# Nanobody variants against GrpE

The target is the protein GrpE from Gammaproteobacteria.

Target sequence: MAGEDKTQVETEQPEVVVEAADATEASNETPEQLVEGDLVDVDALQLELAQAQDQVAGLIDQELRTRADMQNVRRRAEQDVEKAHKFALDKFVNELLPVVDSLERAIEAASSDDEAVKVLREGVEMTLNMFVSGLGKFSVEQINPMGEVFDPALHQAMSMVPNPDVAANNVMAVMQKGYSLNGRLIRPAMVIVSKGAE

Starting nanobody, numbered sequentially along the chain: QVQLVESGGGLVQAGGSLRLSCAASGRISSTDNFGWFRQAPGKEREFVAVVWGSDGATDYAHSVKGRFTISRDNAKNTVYLQMNSLKPEDTAVYYCAVWPANTGGDGYTYWGQGTQVTVSS

In silico complex, binder last:
Amino acid sequence: MAGEDKTQVETEQPEVVVEAADATEASNETPEQLVEGDLVDVDALQLELAQAQDQVAGLIDQELRTRADMQNVRRRAEQDVEKAHKFALDKFVNELLPVVDSLERAIEAASSDDEAVKVLREGVEMTLNMFVSGLGKFSVEQINPMGEVFDPALHQAMSMVPNPDVAANNVMAVMQKGYSLNGRLIRPAMVIVSKGAE
Amino acid sequence: QVQLVESGGGLVQAGGSLRLSCAASGRISSTDNFGWFRQAPGKEREFVAVVWGSDGATDYAHSVKGRFTISRDNAKNTVYLQMNSLKPEDTAVYYCAVWPANTGGDGYTYWGQGTQVTVSS
């Protein structure tokens, strides 16, 4: 029942509608009676109203801008907190890597068959294993790619050397082990890469 | 931002010795790694020696173990390579290099200009 279609409104009625009544009436209501001017000053009130309306519009605009700015600041602060939690251990782990490196060097240096040296070396090995295992519980992973294919995302080649005993592009020596934290590279493994047979 | 200047190269007879120096200037961290590399004509640059910034340990290429010694003077930011029992195969341009322990960030390797070492038979 779209019969409520209102009939086509005749558009040709140029209403010379002297209906400018509203605006015209406002003008005609100008109080000319200054003799009675102690009652109401319409011009002063209209000015005050216009000023108040302008002030309201300005405050609404300021509120919208301030609200947008607050949202931006809040978003940035939330991102900063997330970054801080995610990367909190990076510096700490970097300061522990020299300890791991030193333990490994001590094991390498303690190669004597002397029984006292062997007992000490075994103690250092146990300590190193516990330390690396502890780091692993916090998502610190060792990168020791001996015999693996060279991976430039995790490894840094110090040299590429011909070696017929090791396939081309494979790691033939690890000069310093690498580490990652939460899947991010903290330190690459420093390696020597085979070029294969000449 | 980092400048490395090598010196001490020259001509020496086989079996002789040379001591290379590398003076580093600019922003240097105590944890930076210092190394010596060399490049013979027509060959790729190869690792010679490193002193690790993490623990001060040293490592060497197999071809130079027992003959070469790397050392570092932290007070002068200078790295040395003592080369003994030189062989004609050691003839190359020797480069000093410095690089940060962590290369996952902004870790560039800085290179010196090189110093020529020639070992005559």

Every structure and every effect on binding described here was computed by a model; nothing was measured at the bench.

## 1. A to S at position 101

Binder residue A101 sat in CDR3, where it made only slight contact with R187 and P188 of the target. The substitution added a single hydroxyl group to a very small side chain. It brought a large predicted loss, and the starting design remained the incumbent. The model could not place the variant on the target with any confidence. So slight a contact doesn't explain so large an effect.

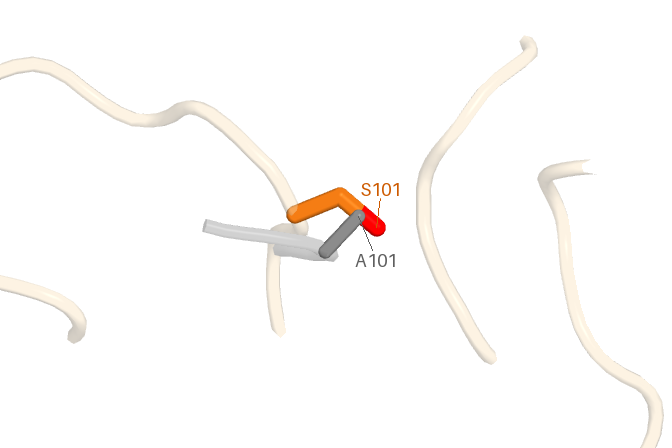
A to S at position 101, with the old side chain in gray and the new one in orange (target residues would be blue, but none is close enough to be drawn), the variant laid onto the earlier design's pose. Throughout, dashed lines are the polar contacts of just the one model drawn; only those that persist from model to model count as bonds in the text.

## 2. S to E at position 54, T to N at position 103

In the incumbent, S54 in CDR2 hydrogen-bonded to D101 on a target helix and Q176 on a strand, while T103 in CDR3 rested against P188 in a target loop. With both substitutions in place, predicted affinity fell sharply, so the incumbent stayed. No dependable placement emerged for either new residue. E54 would bring a larger, negatively charged side chain close to the acidic D101, a likely source of trouble, but the pair can't be separated and N103 may share the blame.

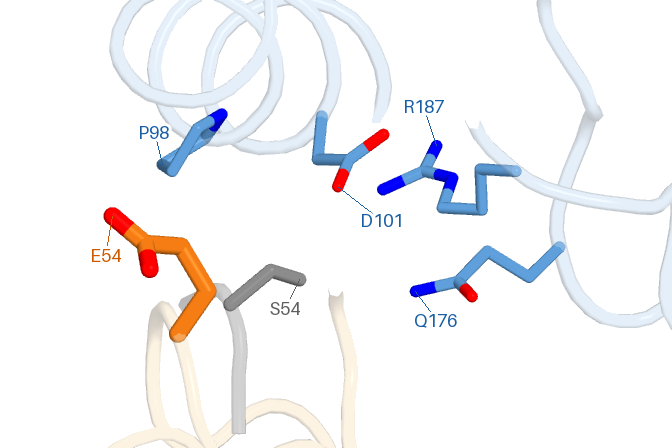
S to E at position 54, laid onto the earlier design's pose, with target residues P98, D101, Q176 and R187.

## 3. D to Y at position 59

D59, in CDR2, formed a salt bridge with the target's helical R105 and also lay against M175. Y replaced its negative charge with a bulky aromatic ring. The substitution was predicted to be highly damaging, and the incumbent was kept. The variant had no reliable docked position. Losing the charge that paired with R105 is the likely reason, since tyrosine can't form that salt bridge.

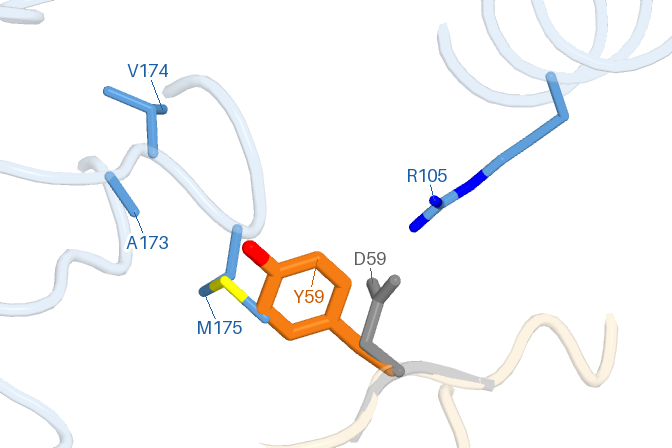
D to Y at position 59, laid onto the earlier design's pose, with target residues R105, A173, V174 and M175.

## 4. D to N at position 55

D55 in CDR2 sat against D101 of the target, two like charges close together. N has nearly the same size and shape but no charge. This substitution was predicted to weaken binding greatly, leaving the incumbent in place. The model gave no trustworthy pose for N55. Easing a repulsion might have been expected to help, so the contacts seen here don't account for the result.

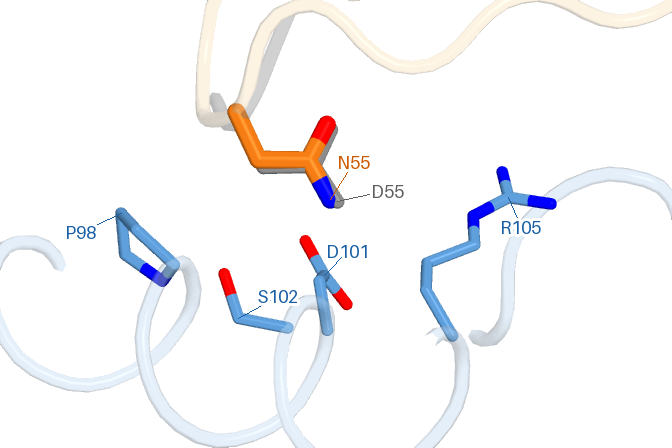
D to N at position 55, laid onto the earlier design's pose, with target residues P98, D101, S102 and R105.

## 5. S to Y at position 54, G to V at position 104

S54 still held its hydrogen bonds to the target's D101 and Q176, and G104 in CDR3 made slight contact with L185. Both substitutions added bulk. Together they carried a large predicted loss, and the incumbent did not change. Neither Y54 nor V104 could be positioned with confidence. Crowding is a plausible cause, though the variant doesn't show whether it arose at 54, at 104 or at both.

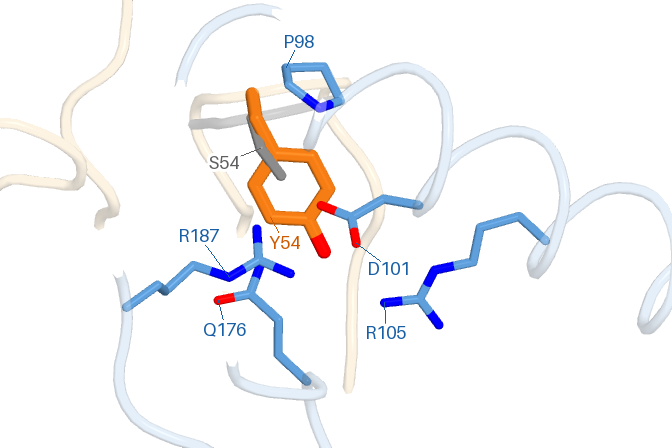
S to Y at position 54, laid onto the earlier design's pose, with target residues P98, D101, R105, Q176 and R187.

## 6. W to S at position 52

W52, in CDR2, covered a largely greasy patch of the target made up of M158, M175, Q176 and M190. S is small and polar. Predicted affinity fell by a large margin, and the incumbent stood. The variant's pose was too uncertain to read contacts from. The probable reason is simple: serine can't replace the broad hydrophobic surface that tryptophan offered the three methionines.

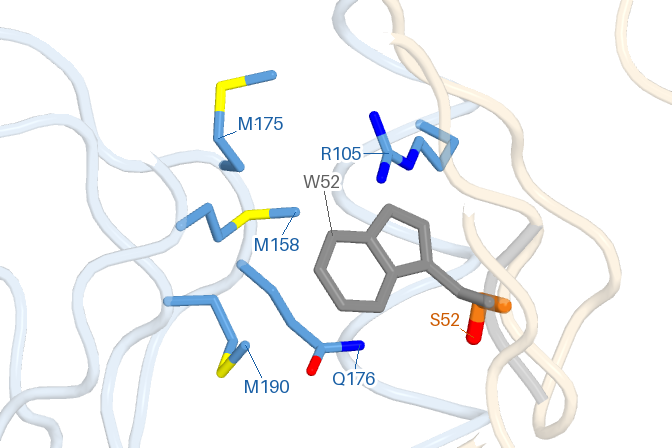
W to S at position 52, laid onto the earlier design's pose, with target residues R105, M158, M175, Q176 and M190.

## 7. A to K at position 57

A57 in CDR2 lay against R105 of the target. K is long and positively charged. The substitution was predicted to be severely damaging, so the incumbent was retained. No well-defined complex was found. K57 would set one positive charge near another, and that repulsion, perhaps with the added length, probably explains the loss.

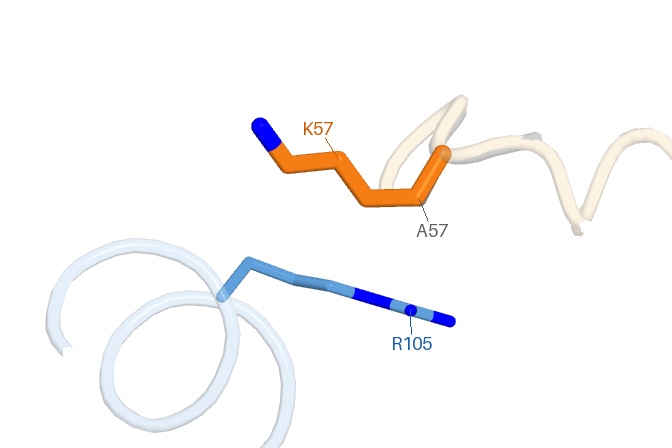
A to K at position 57, laid onto the earlier design's pose, with target residue R105.

## 8. D to E at position 55, D to V at position 59

The incumbent's D55 was close to the target's D101, while D59 kept its salt bridge with R105 and its contact with M175. E55 preserved the negative charge on a longer side chain; V59 removed the charge altogether. The pair was predicted to weaken binding greatly, and the incumbent remained. Again the modelled placement was unreliable. V59 could not pair with R105, which may be the main fault, but the contribution of E55 can't be told apart.

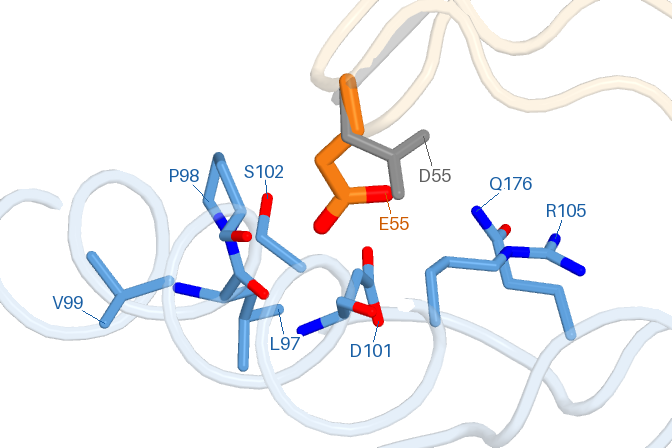
D to E at position 55, laid onto the earlier design's pose, with D101, S102, R105 and Q176 among the target residues drawn.

## 9. S to G at position 54

S54 was the CDR2 residue hydrogen-bonded to D101 and Q176 of the target. G has no side chain with which to make such bonds. The variant showed a predicted gain and became the new incumbent. G54 kept only a slight contact with P98, and neighboring D55 no longer pressed against D101. The contacts alone don't explain a gain that came with lost hydrogen bonds; perhaps the smaller residue simply fitted this close spot better.

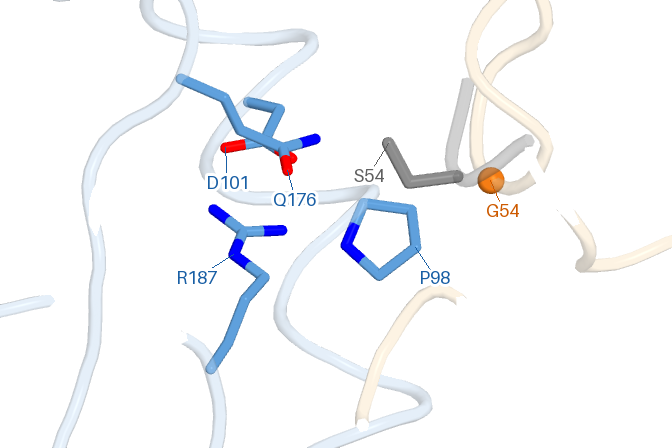
S to G at position 54, with target residues P98, D101, Q176 and R187.

## 10. W to L at position 52, D to W at position 55

In the new incumbent, W52 still covered the target's M158, M175, Q176 and M190, and D55 now hydrogen-bonded to S102 and formed a salt bridge with R105. L52 was hydrophobic but smaller, and W55 was large and uncharged. A large predicted loss followed, and the incumbent kept its place. The variant could not be docked with confidence. W55 gave up the charge facing R105 and L52 gave up aromatic surface; either could have contributed.

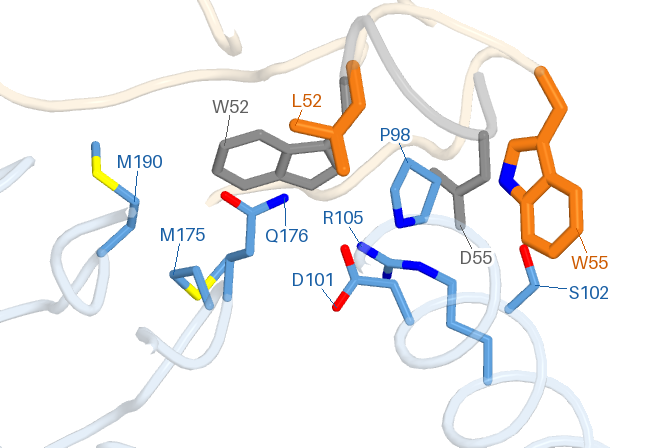
W to L at position 52 and D to W at position 55, laid onto the earlier design's pose, with D101, S102, R105, M175, Q176 and M190 among the target residues drawn.

## 11. D to L at position 59, G to A at position 105

D59 paired with R105 and touched M175 of the target, whereas G105 in CDR3 only grazed L185 and P188. The substitutions put a neutral, greasy side chain at 59 and one extra methyl group at 105. Predicted affinity dropped heavily, so the incumbent was unchanged. No pose could be trusted. L59 could still have suited M175 but not the charge of R105, a likely cause, although A105 was not tested alone.

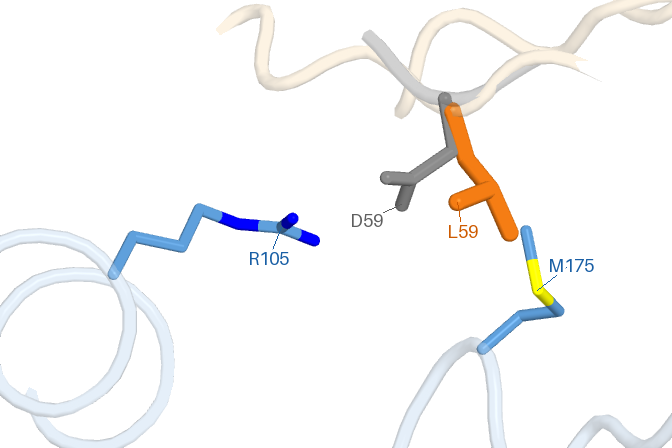
D to L at position 59, laid onto the earlier design's pose, with target residues R105 and M175.

## 12. W to F at position 52, G to R at position 54

W52 held its place over the target's M158, M175, Q176 and M190, and G54 lay near P98 with little contact. F52 kept an aromatic ring but a smaller one; R54 introduced a long, positive side chain. The combination was predicted to be strongly damaging, and the incumbent stayed. Its placement on the target was not dependable. Added bulk at 54 and lost surface at 52 are both reasonable suspects, and the variant can't choose between them.

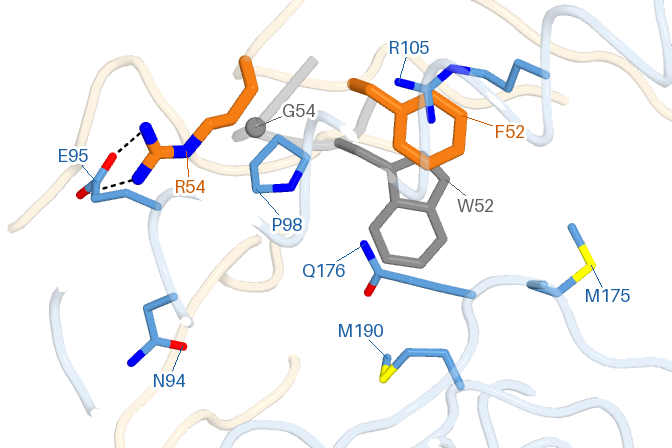
W to F at position 52 and G to R at position 54, with P98, R105, M175, Q176 and M190 among the target residues drawn.

## 13. G to S at position 105, Y to E at position 108

Both positions lie in CDR3. G105 had slight contact with the target's L185 and P188, and Y108 had no lasting contact at all. The double variant was predicted to strengthen binding and became the incumbent. Neither S105 nor E108 held a lasting contact of its own. The change appeared at T103, whose side chain now hydrogen-bonded to the backbone of L185 and also lay against that residue, while its backbone bonded to that of I186. D55 lost its salt bridge with R105. The substitutions may have acted indirectly, by letting the loop settle along the strand, but their separate shares are unknown.

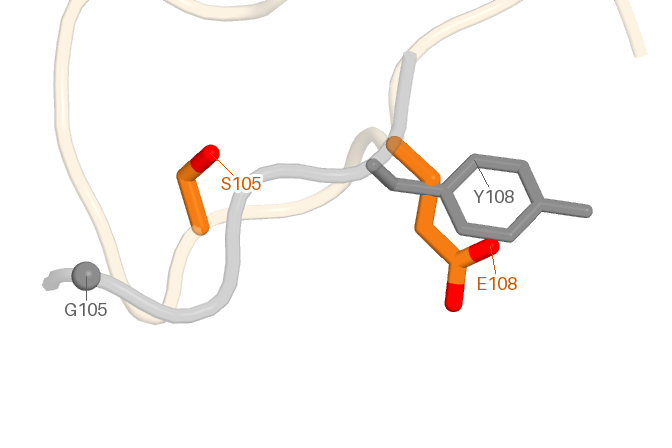
G to S at position 105 and Y to E at position 108, with the old binder laid onto the new pose and no target residue close enough to be drawn.

## 14. T to S at position 58

T58, in CDR2, made slight contact with R105 of the target. S keeps the hydroxyl and drops a methyl group. The substitution was predicted to be tolerated, with affinity essentially unchanged, and the incumbent was not replaced. S58 touched R105 just as lightly. Elsewhere, F37 of the binder reached M158, and E44 formed a salt bridge with K195, yet these additions brought no clear predicted benefit. So conservative a swap at the edge of the contact would be expected to matter little.

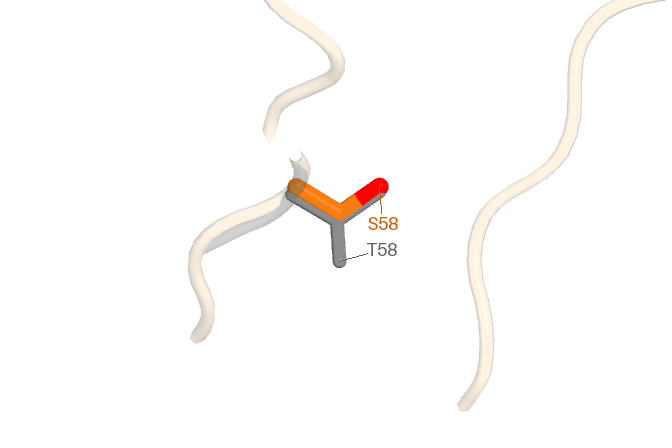
T to S at position 58, with no target residue close enough to be drawn.

## 15. D to G at position 55, D to A at position 59

D55 was again near the like-charged D101 of the target, and D59 held R105 in a salt bridge while touching M175. Both substitutions removed a negative charge and most of the side chain. The result was a plain predicted loss, and the incumbent was kept. The binder shifted on the target, and neither new residue held a lasting contact. F37 gained M158 and S159, and E44 gained K195, but F47, V50 and W52 all lost M158. Losing the R105 salt bridge probably loosened the original arrangement, though the two positions changed together.

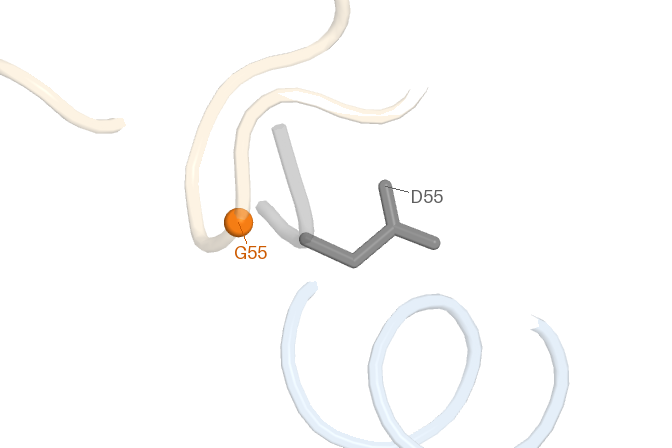
D to G at position 55, with the old binder laid onto the new pose and no target residue close enough to be drawn.

## Best design

The best design was the variant from trial 13, which carried S54G, G105S and Y108E relative to the start. Its predicted gain over the starting nanobody was large, and its modelled interface was confident.

Best sequence: QVQLVESGGGLVQAGGSLRLSCAASGRISSTDNFGWFRQAPGKEREFVAVVWGGDGATDYAHSVKGRFTISRDNAKNTVYLQMNSLKPEDTAVYYCAVWPANTGSDGETYWGQGTQVTVSS

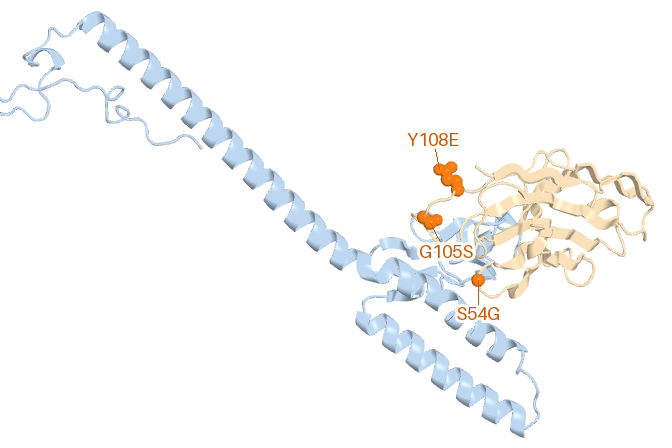
The whole final complex, with the target in pale blue, the binder in pale orange, and the side chains that differ from the start as orange spheres.

## What GrpE wants from a binder

The predictions favor a broad aromatic residue at binder position 52, over the target's M158, M175, Q176 and M190. S failed there alone; L and F failed only alongside other changes. F47, V50 and W99 add to the same greasy contact but were never varied.

At 59, they favor a negative charge facing R105: Y failed alone, and V, L and A failed in pairs. Position 57 should stay small and free of positive charge, since K failed beside that same arginine. D55 is best kept, although its closeness to D101 leaves the reason unclear.

Position 54 favors G. The larger E, Y and R all failed, but each came with a second substitution. In CDR3, T103 is worth keeping for its bonds to the L185 and I186 strand, and A101 is best left alone. S105 with E108 was favorable as a pair, while S at 58 was neutral. Above all, the predictions warn against giving up the tryptophan surface at 52 or the acid at 59.